# Changing a nanobody against an Fe2OG dioxygenase domain

The target is an Fe2OG dioxygenase domain-containing protein from a Flavobacteriales bacterium.

Target sequence: MINPIFEKIAEQILSQSIAIKDDVLDSCVLDALAQEALTEYSQGEFKDAKIGKGIAMQRISEVRGDKVFWLNKVDASARLKTYWNWVEGLQDYLSEYFRIYLERTELHFAVYPIGAFYSPHVDQFRDQGNRVFSLILYLNKDWKPADGGQLRVYNDDGTFYDIQPIHGRVVCFRSDQILHKVLEANKPRISLTGWMRRDAFTL

Starting nanobody, numbered sequentially rather than by an antibody scheme: EVKLVESGGGLVQPGGSLRLSCAASGSDISYFFLGWYRQTPGKQRDLVADIDIGGDADYGDSVKGRFTISRDNTKNTVYLQMNSLKPEDTAVYYCYGISTSRKEYWGQGTQVTVSS

Here is the predicted structure of the unmutated complex.
Amino acid sequence: MINPIFEKIAEQILSQSIAIKDDVLDSCVLDALAQEALTEYSQGEFKDAKIGKGIAMQRISEVRGDKVFWLNKVDASARLKTYWNWVEGLQDYLSEYFRIYLERTELHFAVYPIGAFYSPHVDQFRDQGNRVFSLILYLNKDWKPADGGQLRVYNDDGTFYDIQPIHGRVVCFRSDQILHKVLEANKPRISLTGWMRRDAFTL
Amino acid sequence: EVKLVESGGGLVQPGGSLRLSCAASGSDISYFFLGWYRQTPGKQRDLVADIDIGGDADYGDSVKGRFTISRDNTKNTVYLQMNSLKPEDTAVYYCYGISTSRKEYWGQGTQVTVSS
Repeated sequence: MINPIFEKIAEQILSQSIAIKDDVLDSCVLDALAQEALTEYSQGEFKDAKIGKGIAMQRISEVRGDKVFWLNKVDASARLKTYWNWVEGLQDYLSEYFRIYLERTELHFAVYPIGAFYSPHVDQFRDQGNRVFSLILYLNKDWKPADGGQLRVYNDDGTFYDIQPIHGRVVCFRSDQILHKVLEANKPRISLTGWMRRDAFTL
Repeated sequence: EVKLVESGGGLVQPGGSLRLSCAASGSDISYFFLGWYRQTPGKQRDLVADIDIGGDADYGDSVKGRFTISRDNTKNTVYLQMNSLKPEDTAVYYCYGISTSRKEYWGQGTQVTVSS
């Protein structure tokens, strides 16, 4: 059975390299995932985010203010497994739609503390890199535009637009094509973020 | 061929000021994200400041309130005004750019030395 949400996501990515989709998960699942992230964060289990490898890793080691908690599907809660299975279904759909080999998904919770930002970047600077699609699920209940924390997306023509990190919104994009930035917020900004990768798990 | 060339580095006393310039050639910087990184020997490059196409600027924690980044697209140049300089600001300062076509460019660096 074809998932119409997956088809819409694929069509948006084909036309503009980025898709934005609301209403993917019910509010009960979203609230539970947000609570999981907050629980791990309050217990001090999050770590400073790692920056890319090689020259890119060195150059951007301090441009990223989020803290992350990497997830393991085997140990995941039932609700987190529900989202993970949905992501893997999307991965299979996108792999077939674009004829791109995708081996695995990696996911983490991310929290941007108040005042944290992420400088302009692409998630994968090299074509044919291991990160093919970037995926974000926002977990920010009652988020208002005045709270900040936008994902700013830059177009080739020098214009840009902002995506509000509202609760339950999914953003999926080509990791090597979308130049973006995360603006500062006056509240902690929570997401479930990850990548669809072409490489096998190495550790 | 796009090139970024820094100027304005030098020796300055603590509490002093310098203005760094980064002149671009080979492309119009109105399509660029621009910034400054700095590096001391044996350490990673640290973000000093960056400025997006719309003029939104971000600063590294150690320089916030003291340094100001700006761009002048008509002169194809980005500036870093550095005030209240400290010995800890001693480093090689690199101009950095990323275009809307997702290509990265680095300058060759300019030395800033803050000492008595």

All structures and outcomes here come from computation, and none from measured binding.

## 1. Glu104 to Tyr

Problem: In the binder's CDR3, Glu104 rests against target Phe125. What happens when it becomes Tyr?

Solution: The variant is a poorer predicted binder, so the starting design remains the current lead. It cannot be placed reliably on the target, which leaves no contacts to explain the loss.

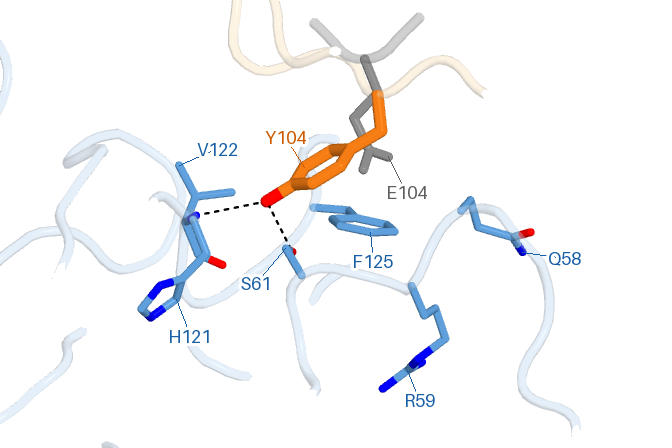
Binder Glu104 to Tyr, with the old side chain gray, the new one orange, and target residues including Arg59, Ser61 and Phe125 blue. In every panel, a dashed line is a polar contact in that particular model; the text counts only contacts that most of the models share.

## 2. Arg102 to His

Problem: CDR3 Arg102 touches target Val122 and Gln177, hydrogen-bonds to the latter's backbone and forms a salt bridge with target Asp156. How does His fare here?

Solution: His gives a poorer predicted binder, with an uncertain placement, and is dropped. Shorter and mostly neutral, it probably cannot supply the same reach and charge.

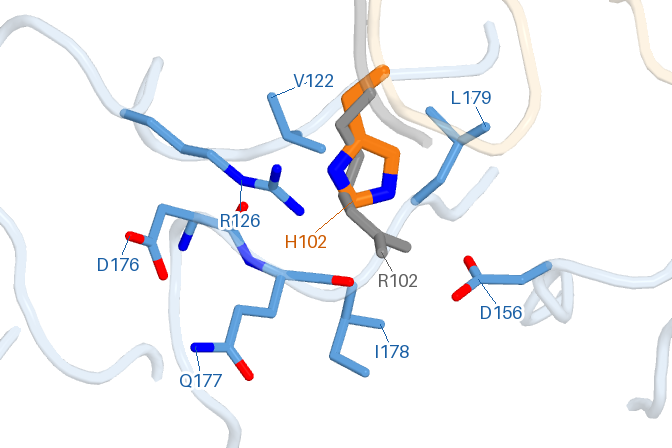
Binder Arg102 to His near target Val122, Asp156 and Gln177.

## 3. Tyr31 to Phe and Ile98 to Val

Problem: CDR1 Tyr31 lies against target Asp157 and Gly158, and CDR3 Ile98 against target Phe125 and Leu179. What follows from Tyr31 to Phe with Ile98 to Val?

Solution: Predicted binding is about the same, and neither change is kept. Phe31 retains only target Gly158, and Val98 has no stable partner. Binder Thr100 and Arg102 also let go of target Asp156. The contacts do not explain why these losses cost so little.

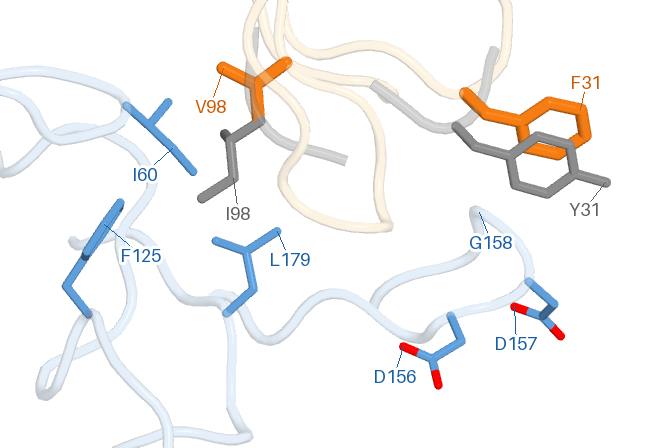
Binder Tyr31 to Phe and Ile98 to Val, with target Phe125, Asp157, Gly158 and Leu179.

## 4. Phe33 to Trp

Problem: CDR1 Phe33 sits on a hydrophobic patch of target Pro120, Tyr154 and Leu179. What does Trp do there?

Solution: It makes a comparable predicted binder, and Phe stays. Trp touches the same three residues, suggesting that the larger ring fits but adds little.

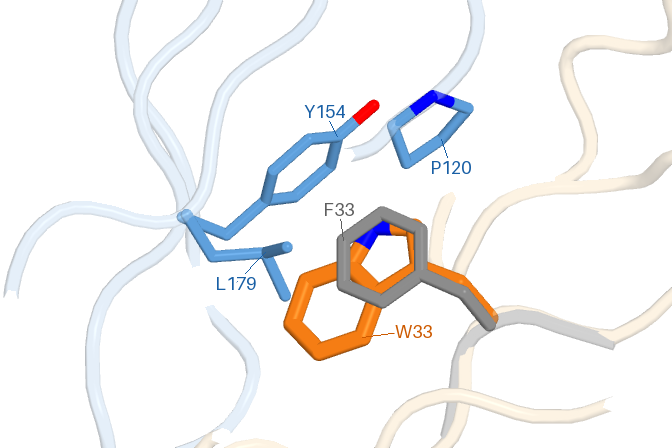
Binder Phe33 to Trp against target Pro120, Tyr154 and Leu179.

## 5. Ile53 to Gly and Asp58 to Arg

Problem: In CDR2, Ile53 touches target Gly158, while Asp58 meets target Phe117 and pairs with target Lys181, close to the like charge of target Glu184. What comes of Ile53 to Gly with Asp58 to Arg?

Solution: The result is a far poorer predicted binder, and both changes are discarded. No dependable pose emerges. Gly removes a packing side chain and Arg may repel target Lys181, so either could be responsible.

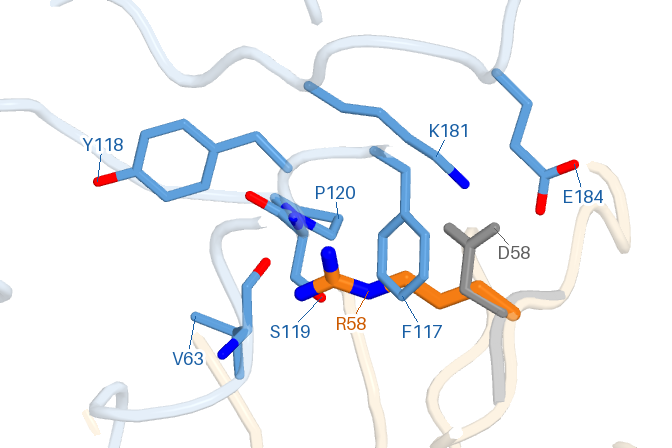
Binder Asp58 to Arg, overlaid on the earlier pose near target Phe117, Lys181 and Glu184.

## 6. Asp52 to Thr and Ile98 to Val

Problem: CDR2 Asp52 forms a salt bridge with target Arg152 and both touches and hydrogen-bonds to target Tyr154. Binder Ile98 contacts target Phe125 and Leu179. How does Asp52 to Thr with Ile98 to Val compare?

Solution: This is a much poorer predicted binder with no clear placement, and the current lead stands. Since Val98 is tolerated in variant 3, the likelier cause is the lost negative charge at binder position 52.

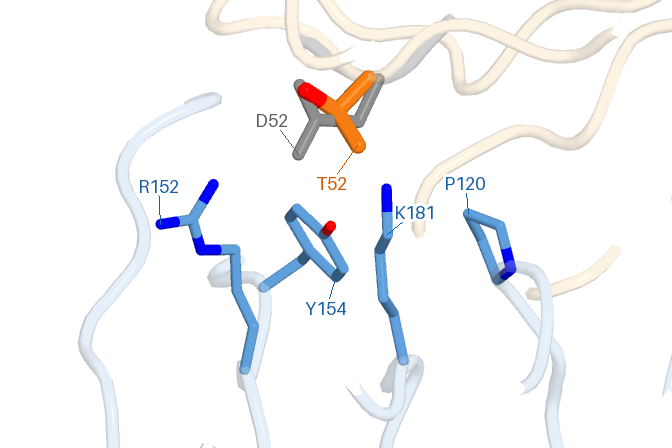
Binder Asp52 to Thr, overlaid on the earlier pose near target Arg152 and Tyr154.

## 7. Ile53 to Leu

Problem: Binder Ile53 contacts only target Gly158. What is the effect of its isomer, Leu?

Solution: Predicted binding is essentially unchanged, so Ile remains. Leu also reaches target Tyr154, but that extra packing seems to matter little.

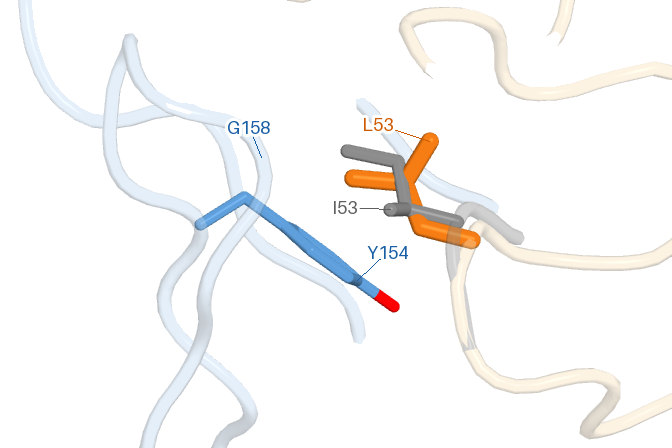
Binder Ile53 to Leu beside target Tyr154 and Gly158.

## 8. Phe33 to Arg and Asp58 to Ser

Problem: Binder Phe33 covers target Pro120, Tyr154 and Leu179, and binder Asp58 engages target Phe117 and Lys181. What about Phe33 to Arg with Asp58 to Ser?

Solution: Together they yield a far poorer predicted binder and are set aside. The pose is unresolved. A charge on the hydrophobic patch is plausibly costly, though Ser also gives up a salt bridge.

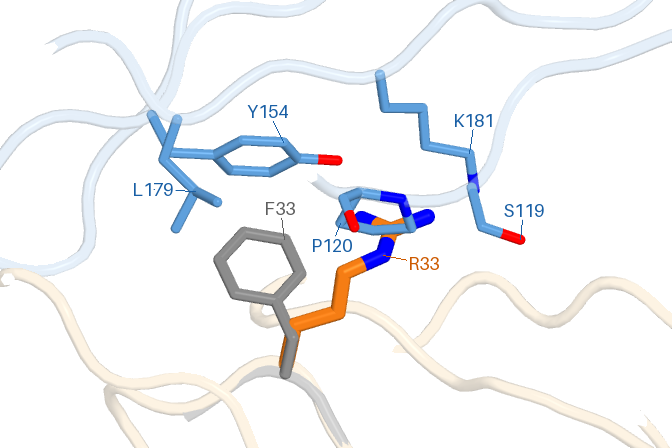
Binder Phe33 to Arg, overlaid on the earlier pose near target Pro120, Tyr154 and Leu179.

## 9. Asp58 to Asn

Problem: Binder Asp58 lies on target Phe117, near the target's positive Lys181 and negative Glu184. What happens with Asn?

Solution: The variant is a better predicted binder and becomes the current lead. Asn58 stays on target Phe117 and hydrogen-bonds to both charged neighbours, so the neutral amide probably relieves repulsion while preserving shape. Binder Asp56 gains contacts with target Lys181 and Leu183, although binder Asp50, Ile98 and Arg102 lose their links to target Ser119, Leu179 and Asp156, respectively.

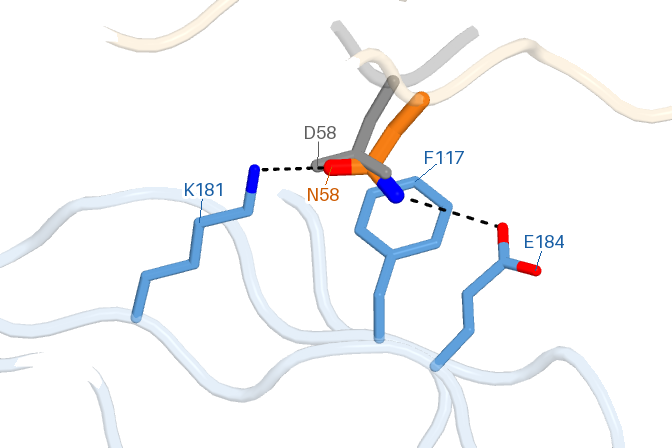
Binder Asp58 to Asn among target Phe117, Lys181 and Glu184.

## 10. Arg102 to Tyr

Problem: Binder Arg102 now touches target Val122 and bonds to the backbone of target Gln177, near the like charge of target Arg126. How does Tyr compare?

Solution: A poorer predicted binder results, so Arg stays. Tyr lies against target Val122 and Leu179 but lacks the backbone bond, and binder Thr100 loses target Asp156. Added packing apparently does not repay those polar contacts.

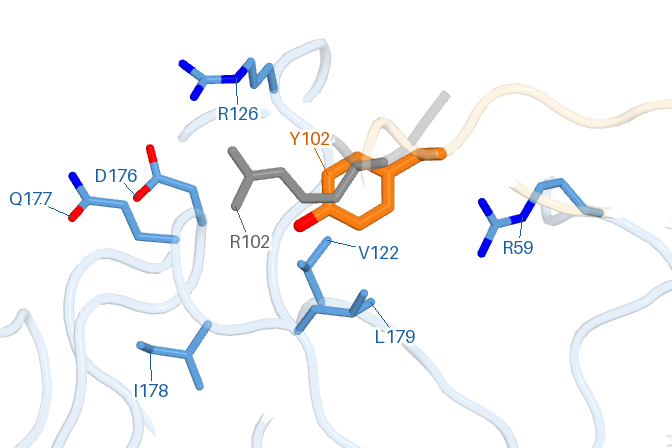
Binder Arg102 to Tyr near target Val122, Arg126, Gln177 and Leu179.

## 11. Phe33 to Met and Arg102 to Lys

Problem: Binder Phe33 contacts target Pro120, Tyr154 and Leu179, while binder Arg102 meets target Val122 and Gln177 near target Arg126. What do Phe33 to Met and Arg102 to Lys bring?

Solution: They produce a far better predicted binder, and both enter the current lead. Met covers the same patch. Lys keeps Arg's partners, restores the salt bridge to target Asp156 and no longer sits close to target Arg126. Binder Asp50 and Ile98 regain their lost contacts, while binder Asp56 and Asn58 give some up. A more adaptable fit and a better placed charge may both help, but neither change is tested alone.

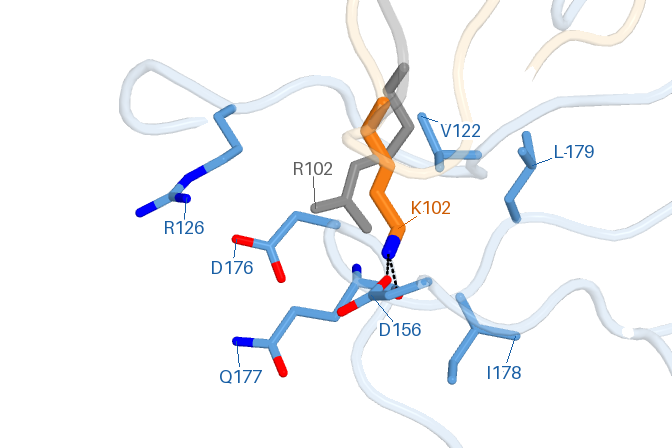
Binder Arg102 to Lys near target Val122, Arg126, Asp156 and Gln177.

## 12. Asn58 to Leu and Thr100 to Asn

Problem: Binder Asn58 now touches only target Phe117. CDR3 Thr100 rests on target Asn155 and Asp156, bonding to the latter's backbone. What follows from Asn58 to Leu with Thr100 to Asn?

Solution: The pair makes a much poorer predicted binder and is not retained. Leu keeps target Phe117, and Asn100 keeps target Asp156 but loses target Asn155. Among shifts elsewhere, binder Asp50 loses its bond to target Ser119. Leu may suit its charged surroundings badly, but the contacts do not explain so large a drop.

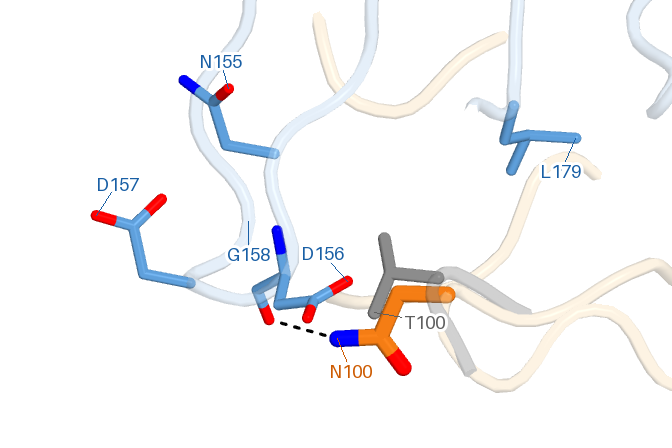
Binder Thr100 to Asn beside target Asn155 and Asp156.

## 13. Asp52 to Arg

Problem: Binder Asp52 now pairs with target Arg152 and Lys181 and hydrogen-bonds to target Tyr154. What does Arg do in its place?

Solution: Arg gives a far poorer predicted binder with no trustworthy pose, so Asp stays. Reversing the charge probably turns attraction to those basic residues into repulsion.

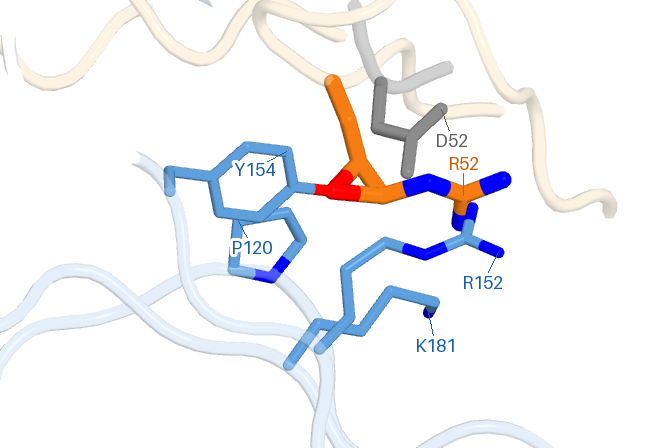
Binder Asp52 to Arg near target Arg152, Tyr154 and Lys181.

## 14. Asp50 to Leu and Ile98 to Leu

Problem: CDR2 Asp50 hydrogen-bonds to target Ser119, and binder Ile98 touches target Phe125 and Leu179. What if both become Leu?

Solution: This better predicted binder takes over as the current lead. Leu50 rests against target Ser119, and Leu98 contacts target Pro120 and Leu179. Binder Tyr37 and Tyr96 pick up target Ser61, and binder Asn58 bonds to target Glu184 again, while the salt bridges from binder Asp52 to target Lys181 and binder Lys102 to target Asp156 disappear. Improved nonpolar packing may explain the gain, though the two changes cannot be separated.

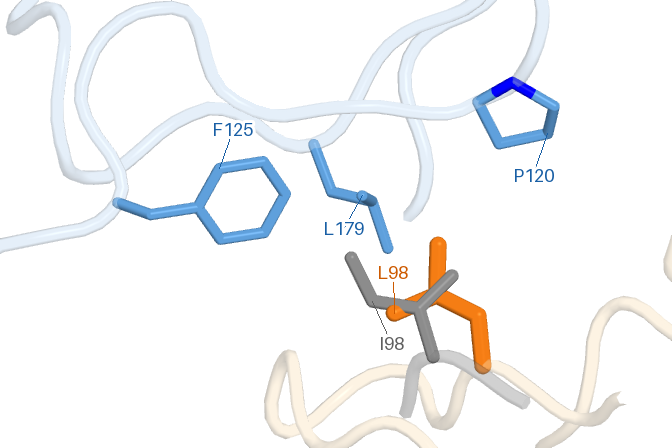
Binder Ile98 to Leu among target Pro120, Phe125 and Leu179.

## 15. Leu50 to Gly and Asp52 to Trp

Problem: Binder Leu50 touches target Ser119, and binder Asp52 engages target Arg152 and Tyr154. How does Leu50 to Gly with Asp52 to Trp fare?

Solution: It is a far poorer predicted binder, and neither change is carried forward. Its position on the target is uncertain. Gly may leave a gap, while Trp replaces a salt-bridging group with a bulky ring.

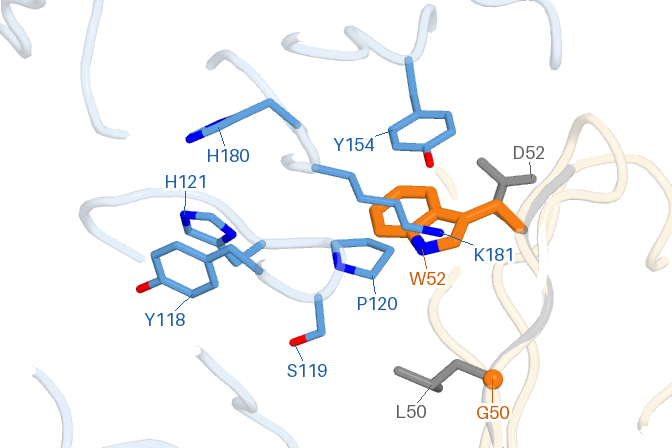
Binder Leu50 to Gly and Asp52 to Trp, overlaid on the earlier pose near target Ser119, Pro120 and Tyr154.

## 16. Met33 to Ile

Problem: Binder Met33 spans target Pro120, Tyr154 and Leu179. What happens with Ile?

Solution: Ile makes a much poorer predicted binder, so Met is kept. Ile reaches only target Tyr154, the nanobody shifts, and binder Thr100 loses target Asn155. Because Phe, Trp and Met all span the patch, Ile's shorter, branched shape is the likely problem.

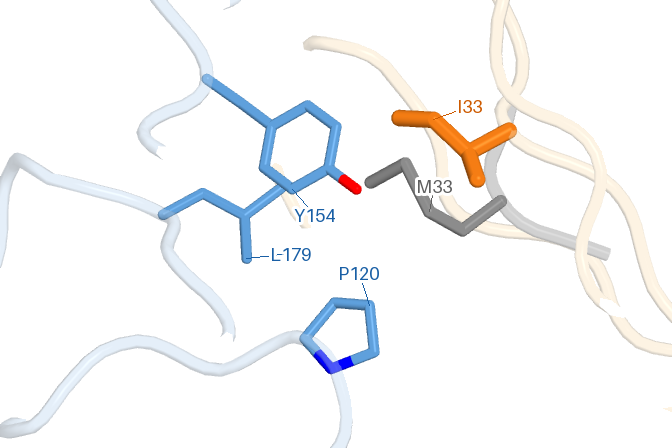
Binder Met33 to Ile near target Pro120, Tyr154 and Leu179.

## What this target wants from a binder

Variant 14 is the best overall and a far better predicted binder than the start, with a confidently modelled interface. It carries Phe33 to Met, Asp50 to Leu, Asp58 to Asn, Ile98 to Leu and Arg102 to Lys.

Final sequence: EVKLVESGGGLVQPGGSLRLSCAASGSDISYFMLGWYRQTPGKQRDLVALIDIGGDANYGDSVKGRFTISRDNTKNTVYLQMNSLKPEDTAVYYCYGLSTSKKEYWGQGTQVTVSS

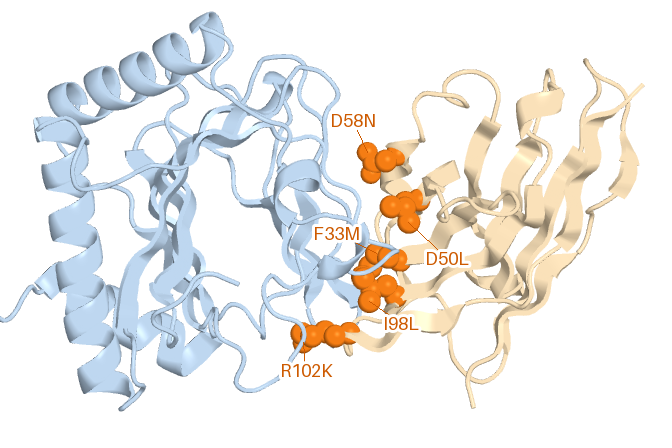
The final complex, with the target pale blue, the binder pale orange and the changed side chains as orange spheres.

The predictions favor a nonpolar centre with polar contacts around it. Binder position 33 needs a hydrophobic side chain long enough to span target Pro120, Tyr154 and Leu179, such as Met. Leu at binder positions 50 and 98, favored as a pair, adds packing on and beside that patch.

Around it, the predictions favor binder Asp52 facing target Arg152 and Tyr154, and a neutral Asn58 between target Lys181 and Glu184. At binder position 102 they favor a long, positive side chain that reaches the backbone of target Gln177, with Lys doing best in company with Met33.

They argue against Ile at binder position 33, Arg at 52, His or Tyr at 102 and Tyr at 104. Other replacements of Asp52, Arg at 33 or 58, Ser or Leu at 58, Asn at 100 and Gly at 50 or 53 also look risky, though each appears only alongside a second change.